The target is a GPP34 family phosphoprotein from a Gammaproteobacteria bacterium, or possibly one domain of it: MMNAFHARGGDDVLDLTEEIVLLAVKDDGGIAHTAGTLDFTLCIVGACLVDLNGRGRIDMDLDAIHVLSSDLTGRPYLDAVLKRLDGAEEMPVNDQLLDLSAMSGELVSLTINSLVSRGILSREERRLLWVLKTRRYPVIDGREQTEAKLRIVNLLLSEDLPSPHDSVLIGLAHAGGLLQGFLSSSEVARLEERLMKIGNLDLIARAVEHAIADEHERIAQALLTPTY

The starting design is a minibinder of 88 residues: SLSPKQQKKEKDLPNSMANLYVQIKNLMPELSGEALLEEIKEIFGEDENLHEFSDEVEEFYEDIENGMDPIDALKKLYKKLLKKIADE

Predicted structure:
């Protein structure tokens, strides 16, 4: 009766944040332009909140994000978010998500450092022009990235209900525009009903989708305002 | 009423414009002139929703090259694309 299936925990299991960033690494080791979008900046924030929630540091309801414990997790990307939340004035969930999204570049950098230290990514500098350098993060053997992609594809093509973890992974990857890195636009379109069902299963993933949609509407309306 | 294809374009185009706006705004403090335009071209080339509007996007690039503010050029582009979708 107490014989629960052992979830493999500890250091060899990737945080959701790490999986999300790993999906943003292109085959050539560069970071997808998707990582510069609003959608992705909110997606990585959502992933950090899910990881913090799973580690007992925060809880989110419809009204606010609540800090339950300010004890550091030892994961720099999670601790950066936790510190910002602990120092923040209370605000609505949408506003807090947008505020946190301003640190998305830092979160990506810290998460890549973790993936490099794990031996999943390596670090290279590559000369794009004779005076400009760019950083690349080649996948070392590719197993972790390929397994995450295959897991997503297999769950999307099945009728099975994904685990809570995989549901959030799929919901955030869809919201952040990461599925187009390994599924065609036509494949994503055909799976849209399935993706919407999965994305509705988690409160944090829904909050991220709502924040994205609200901000898209605000910006699109602002772009239609006449310039005099 | 709108066809399913037009309904998808009506949803997808505003989302594309919002993301392009944010990316351009993030680049403008860092880049200017030819370097800014080249980065904008790379970003726009990867947006699949814009592939069928190549003439309009090329005019957008020319407007920026000729000195138009990139955000003003984006507003002009968006209005053109909405009109084209409505006329289809």
């Amino acid at each position: 009766m107490m014989n629960a299936f052992h979830a493999r925990g500890g250091d060899d299991v990737l945080d959701l944040t790490e999986e999300i960033v790993l999906l943003a690494v292109k085959d050539d080791g560069g970071i997808a332009h998707t990582a510069g979008t609003l959608d992705f900046t909110l997606c990585i924030v959502g992933a950090c909140l899910v990881d913090l929630n799973g580690r007992g540091r925060i809880d989110m309801d419809l009204d606010a994000i609540h800090v339950l414990s300010s004890d550091l997790t030892g994961r720099p990307y999670l601790d950066a978010v936790l510190k910002r939340l602990d120092g923040a004035e209370e605000m609505p969930v949408n506003d807090q998500l947008l505020d946190l999204s301003a640190m998305s570049g830092e979160l990506v950098s810290l998460t890549i450092n973790s993936l490099v230290s794990r031996g999943i990514l390596s670090r290279e500098e590559r000369r794009l022009l004779w005076v400009l350098k760019t950083r690349r993060y080649p996948v070392i053997d590719g197993r972790e990235q390929t397994e995450a992609k295959l897991r997503i594809v297999n769950l999307l093509l099945s009728e099975d209900l994904p685990s809570p973890h995989d549901s959030v992974l799929i919901g955030l990857a869809h919201a952040g525009g990461l599925l187009q890195g390994f599924l065609s636009s036509s494949e994503v379109a055909r799976l849209e009903e399935r993706l919407m069902k999965i994305g509705n299963l988690d409160l944090i993933a829904r909050a991220v989708e709502h924040a994205i949609a609200d901000e898209h509407e605000r910006i699109a309306q602002a772009l239609l305002t006449p310039t005099y | 009423s709108l066809s399913p294809k037009q309904q998808k374009k009506e949803k997808d185009l505003p989302n594309s414009m919002a993301n392009l706006y944010v990316q351009i705004k993030n680049l403008m403090p860092e880049l200017s002139g030819e370097a800014l335009l080249e980065e904008i071209k790379e970003i726009f080339g990867e947006d699949e929703n814009l592939h069928e509007f190549s003439d309009e996007v090329e005019e957008f690039y020319e407007d920026i090259e000729n000195g138009m503010d990139p955000i003003d050029a984006l507003k002009k582009l968006y209005k053109k694309l909405l009109k084209k979708i409505a006329d289809e």

The site spans two stretches of the target. One runs from His33 to Thr41 and includes the acidic Asp39. The other is a helix carrying His216, Ile219, Ala220, Leu223 and Leu224, followed by a loop with Thr227. The binder's first helix reaches both stretches, its second lies against the target's His33, and its fourth covers the two leucines. All structures here are computed, and each effect reflects how a model rates the predicted interface, with nothing measured.

What happens when the binder changes asparagine 15 to arginine and lysine 79 to glutamate? Asn15 hydrogen bonds to and rests on the target's His216, while Lys79 lies against the target's Leu224. The mutant scores level with the starting design and is not kept. Arg15 trades the hydrogen bond for a salt bridge with the target's Asp39, Glu79 only grazes Leu224, and the binder's Lys75 loses its hydrogen bond to the target's Thr227. Gains and losses may cancel.

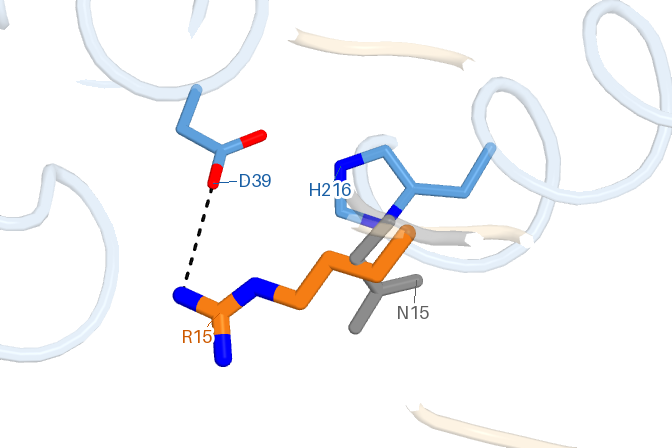
Asparagine 15 to arginine near Asp39 and His216, with the old side chain gray, the new one orange and the target's residues blue. Throughout, dashed lines are the polar contacts of just the one model drawn; the text counts only contacts that most of the models share.

How does the design respond to changing valine 22 to phenylalanine? In the binder's first helix, Val22 hardly reaches the target's Leu38 and Ile219. The predicted effect is positive, and this mutant becomes the best design so far. Phe22 lies against the target's Gly36, Thr37, Leu38 and Thr41. The broad ring probably covers surface that valine is too short to bury.

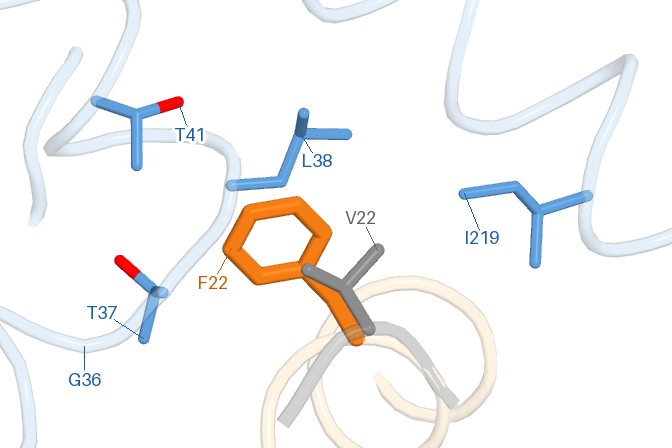
Valine 22 to phenylalanine, with the target's Gly36, Thr37, Leu38, Thr41 and Ile219.

What comes of changing alanine 35 to valine together with lysine 75 to alanine? The binder's Ala35 has no lasting contact with the target. Its Lys75 rests on the target's Leu223 and hydrogen bonds to Thr227 and the backbone of Thr225. The pair is predicted to be very damaging and is dropped. Ala75 still meets Leu223 but makes neither hydrogen bond, and Val35 stays off the target. The cost could lie in the shortened side chain or in valine disturbing the binder's second helix.

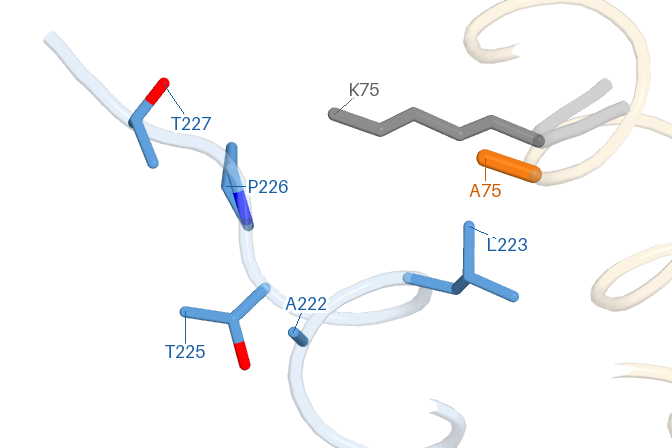
Lysine 75 to alanine beside the target's Leu223, Thr225 and Thr227.

How does a mutant with proline 14 to isoleucine and lysine 75 to tyrosine compare? The binder's Pro14 just brushes the target's Ala220, while Lys75 touches Leu223 and bonds to the loop beyond it. This mutant scores below the best design so far and is set aside. Ile14 contacts the target's His216 and Ala220, and Tyr75 contacts Leu223 and Leu224. However, the hydrogen bonds at position 75 disappear, and the binder's Lys79 leaves Leu224. Added nonpolar contact evidently does not guarantee a gain, though neither replacement can be blamed alone.

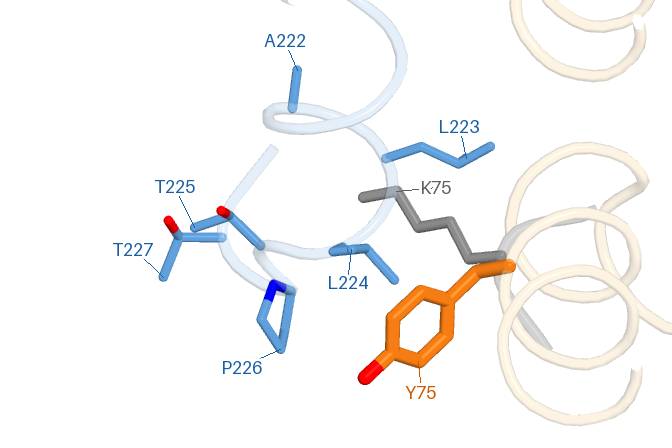
Lysine 75 to tyrosine, with the target's residues from Ala222 to Thr227.

What if the binder takes tyrosine 21 to isoleucine and lysine 75 to phenylalanine? Tyr21 lies across the target's Ile219 and Leu223, and Lys75 shares Leu223 while bonding to Thr225 and Thr227. The predicted effect is strongly negative, so both are discarded. Ile21 only skims Ile219, and Phe75 retains just Leu223. Within the binder, Glu46 gains a salt bridge to the target's Lys26, but Asn19, Leu74 and Tyr78 lose contacts with the target's His216, Leu223 and Ala220, respectively. Such scattered changes suggest that the pair shifts how the binder sits.

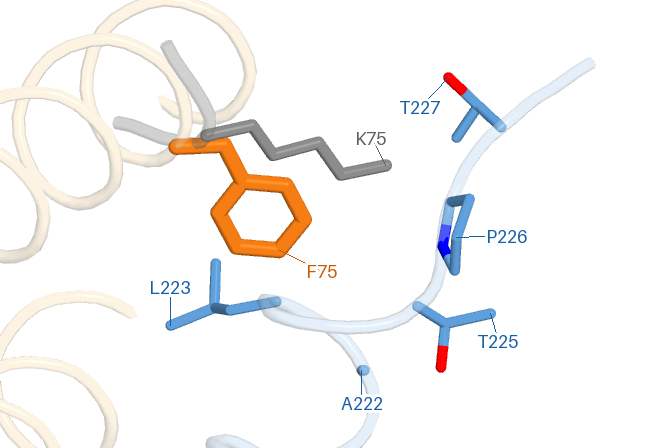
Lysine 75 to phenylalanine near the target's Leu223, Thr225 and Thr227.

What does aspartate 69 to glutamate do? Asp69 sits in a binder loop and makes no consistent contact with the target. The replacement is predicted to be tolerated but is not adopted. Glu69 keeps the charge and also stays clear of the target, which probably explains the flat result. The binder's Glu42 slips off the target's His33 at no apparent cost.

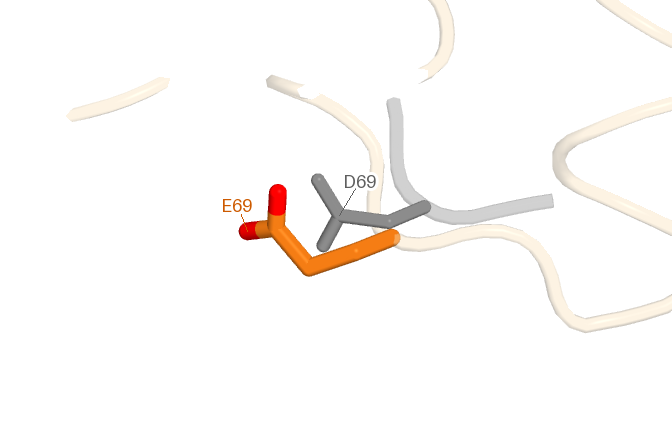
Aspartate 69 to glutamate, with no target residue near enough to draw.

How do glutamine 23 to arginine and tyrosine 78 to glutamine fare together? The binder's Gln23 hydrogen bonds to the backbone of the target's His33 and lies against Gly36 and Thr37. Its Tyr78 covers the target's Ala220, Leu223 and Leu224. The mutant scores far below the best design so far and is abandoned. No reliable placement on the target is predicted, so the new contacts are unknown. A longer, charged side chain might not fit at 23, or glutamine might be a poor substitute for a ring on nonpolar surface.

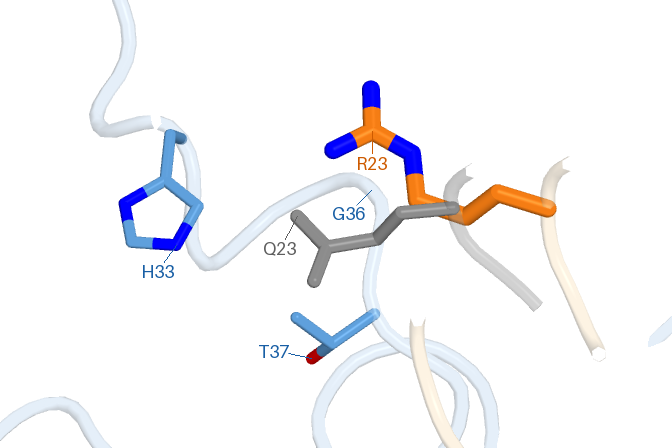
Glutamine 23 to arginine, with the target's His33, Gly36 and Thr37.

What follows from asparagine 19 to aspartate, paired with alanine 35 to glycine? The binder's Asn19 touches the target's Thr37 and hydrogen bonds to Asp39, His216 and the backbone of Leu38 and Asp39. Ala35 is off the interface. The combination is predicted to be severely damaging and is not kept. Again the binder has no dependable modelled position. Aspartate lacks asparagine's side-chain hydrogen bond donor and would put a negative charge beside Asp39, a plausible cause. Glycine may also weaken the binder's second helix, so the blame cannot be divided.

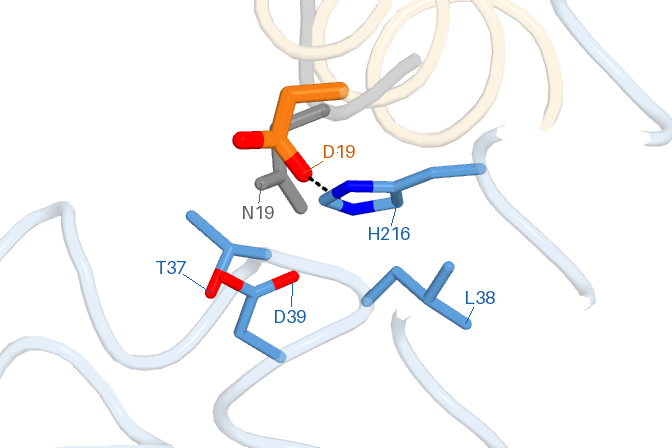
Asparagine 19 to aspartate among the target's Thr37, Leu38, Asp39 and His216.

What is the effect of phenylalanine 53 to tyrosine? Phe53 belongs to a binder loop and has no regular contact with the target. The predicted effect is neutral, and phenylalanine stays. Tyr53 does not engage the target either, so its added hydroxyl probably has nothing to offer the interface.

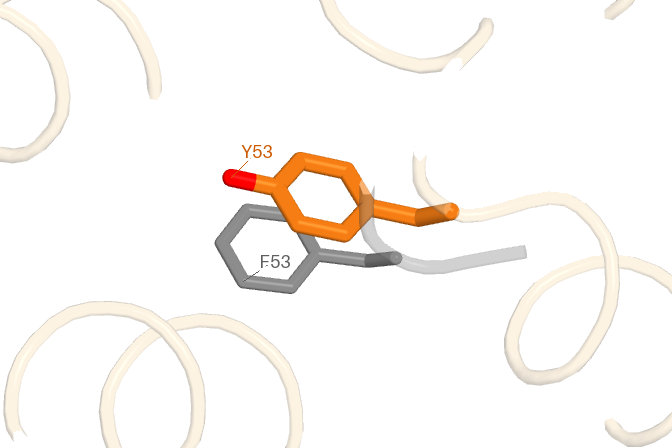
Phenylalanine 53 to tyrosine, with no target residue close enough to show.

Where do glutamate 10 to alanine and proline 14 to lysine leave the design? Both are in the binder's first helix, where Glu10 makes no stable target contact and Pro14 grazes the target's Ala220. The pair is predicted to be highly advantageous, and the mutant becomes the best design so far. Lys14 forms a salt bridge with the target's Glu217 and rests on Ala220. Ala10 stays off the target, and the binder's Asn19 gives up its hydrogen bond to the target's His216. The new charge pair is a likely contributor, but removing a proline and adding an alanine could also steady the helix, and neither replacement is tested alone.

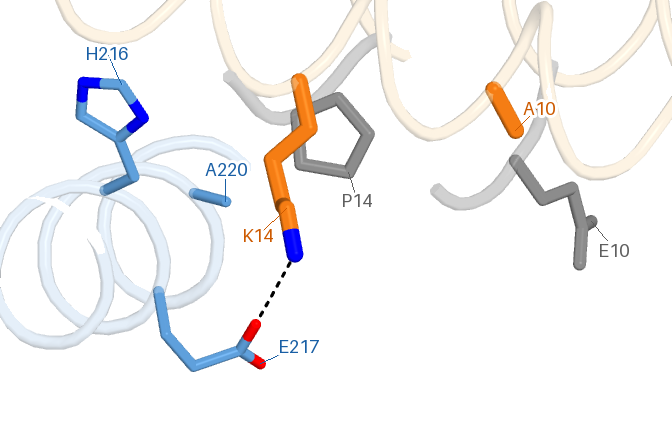
Proline 14 to lysine and glutamate 10 to alanine, with the target's His216, Glu217 and Ala220.

What happens with tyrosine 21 to phenylalanine and aspartate 72 to glutamate? The binder's Tyr21 contacts the target's Ile219 and Leu223, and its Asp72 now hydrogen bonds to the target's Thr227. The mutant scores about even with the best design so far, which stands. Phe21 and Glu72 reproduce those contacts, suggesting that neither the hydroxyl at 21 nor the exact length at 72 matters much.

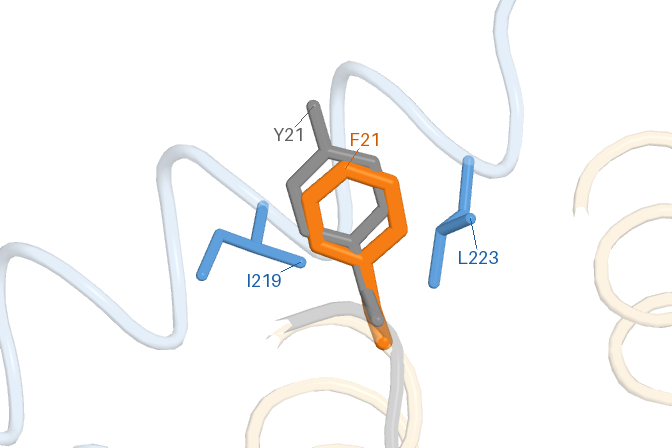
Tyrosine 21 to phenylalanine against the target's Ile219 and Leu223.

How does the binder respond to aspartate 72 to serine with lysine 75 to isoleucine? Both original residues hydrogen bond to the target's Thr227, and Lys75 also meets Leu223 and the Thr225 backbone. These replacements are predicted to be tolerated, though they are not carried forward. Ser72 lets go of the target, Ile75 keeps only Leu223, and the binder's Leu74 loses its contact with that leucine. The bonds to the target's loop therefore seem dispensable here, so their loss alone may not explain the earlier mutants at position 75.

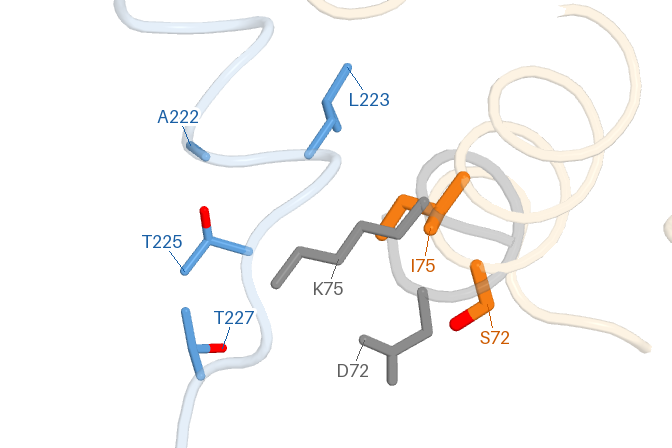
Lysine 75 to isoleucine and aspartate 72 to serine, with the target's Ala222, Leu223, Thr225 and Thr227.

What does changing glutamate 46 to histidine bring? Glu46, in the binder's second helix, leans on the target's His33. The predicted effect is negligible, and the replacement is left out. His46 leans on the same residue, so this contact does not appear to need an acid. Elsewhere, the binder's Asn19 regains its hydrogen bond to the target's His216, while Gln23 loses its bond to the His33 backbone.

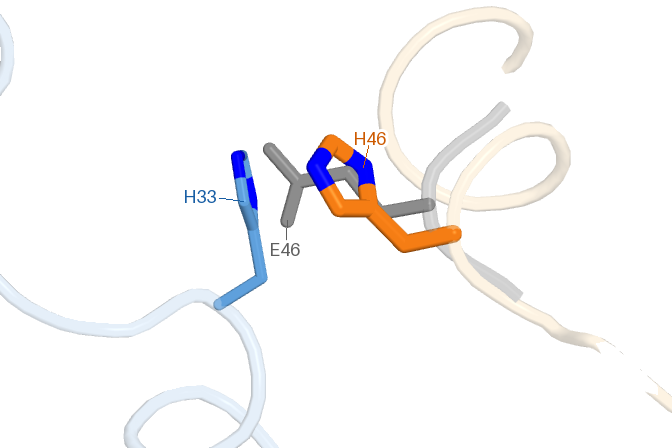
Glutamate 46 to histidine next to the target's His33.

How does glutamate 42 to arginine turn out? The binder's Glu42 makes only glancing contact with the target's His33. The mutant scores much the same as the best design so far and is not retained. Arg42 is equally marginal, and the binder's Gln23 again loses its hydrogen bond to the His33 backbone. This position is probably too peripheral for its charge to count.

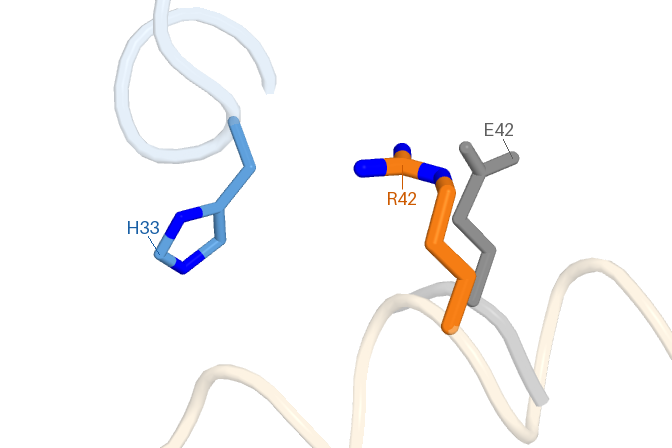
Glutamate 42 to arginine near the target's His33.

What results from phenylalanine 22 to methionine? In the best design so far, the binder's Phe22 sits against the target's Thr37, Leu38 and Thr41. The predicted effect is negative, so phenylalanine remains. Met22 keeps Leu38 and reaches the target's Ile219 but loses both threonines. Nonpolar character alone seems insufficient, since a slender, flexible chain covers this patch less fully than a ring.

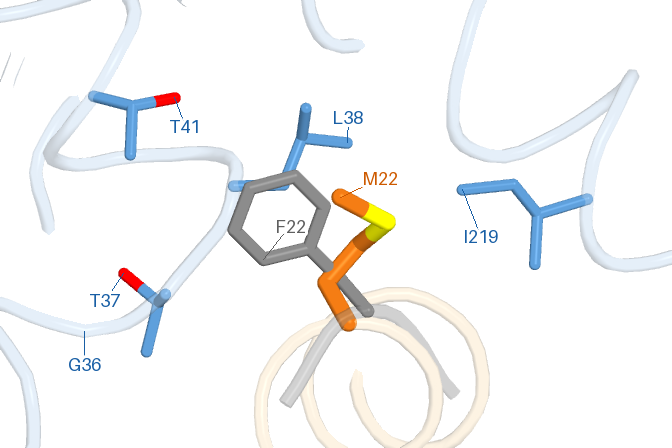
Phenylalanine 22 to methionine, with the target's Thr37, Leu38, Thr41 and Ile219.

And what about phenylalanine 22 to glutamine? The binder again gives up the ring that touches the target's Thr37, Leu38 and Thr41. This replacement is predicted to be damaging and is dropped. Gln22 holds only Leu38, while the binder's Glu39 gains a hydrogen bond to the target's His33 and its Glu46 leaves that residue. Like valine and methionine, glutamine misses the threonines, which supports the inference that broad coverage matters here.

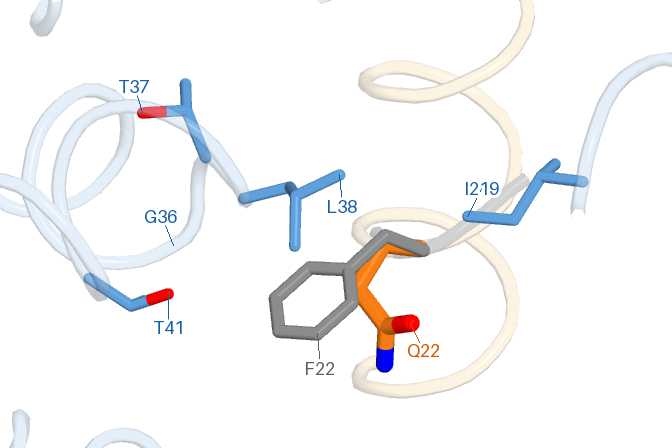
Phenylalanine 22 to glutamine, with the target's Thr37, Leu38, Thr41 and Ile219.

What happens on changing tyrosine 21 to asparagine? The ring of the binder's Tyr21 rests on the target's Ile219 and Leu223. The mutant scores on a par with the best design so far, and tyrosine is retained. Asn21 touches both residues despite being small and polar, so a ring appears unnecessary. The heavy loss with isoleucine here may reflect its branched shape, its lost contact or the accompanying replacement at 75.

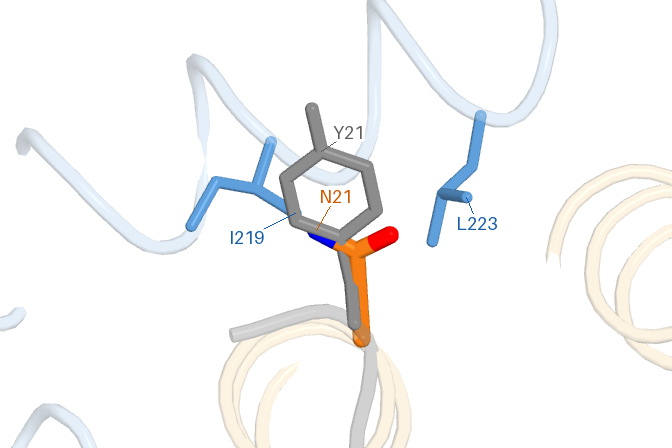
Tyrosine 21 to asparagine beside the target's Ile219 and Leu223.

The overall best design carries glutamate 10 to alanine, proline 14 to lysine and valine 22 to phenylalanine. It scores far above the start, and its interface is predicted with confidence.

Its sequence is: SLSPKQQKKAKDLKNSMANLYFQIKNLMPELSGEALLEEIKEIFGEDENLHEFSDEVEEFYEDIENGMDPIDALKKLYKKLLKKIADE

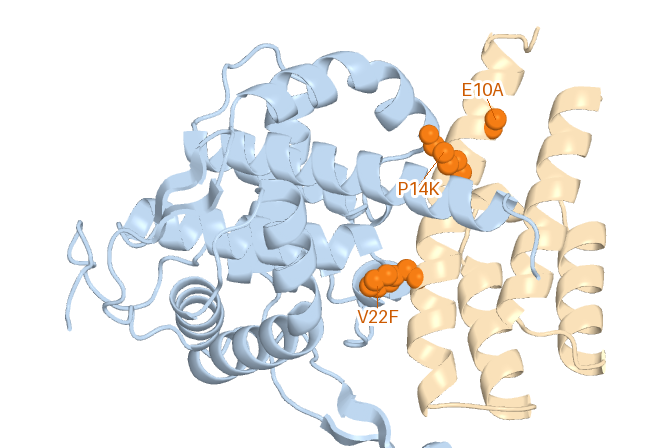
The whole final complex, with the target pale blue, the binder pale orange and the side chains that differ from the start as orange spheres.

For this target, the predictions favor a binder whose first helix bridges both stretches of the site. The clearest preference is an aromatic ring at binder position 22, over the target's Thr37, Leu38 and Thr41, where valine, methionine and glutamine all do less well. Lysine at 14, facing the target's Glu217, is favored in combination with alanine at 10. The binder's Asn15 and Ala18 cover the target's His216, its neutral amides at 19 and 23 hydrogen bond along the stretch from His33 to Asp39, and its Tyr78, Leu74 and Leu82 cover the target's Leu223 and Leu224.

Binder positions 42, 46, 53, 69 and 72 accept the replacements tried, position 21 accepts phenylalanine or asparagine, and 75 accepts isoleucine alongside serine at 72. The predictions argue for caution with an acid at 19, arginine at 23, glutamine at 78, isoleucine at 21, alanine or a ring at 75, isoleucine at 14, and valine or glycine at 35, although each of these warnings comes from paired replacements.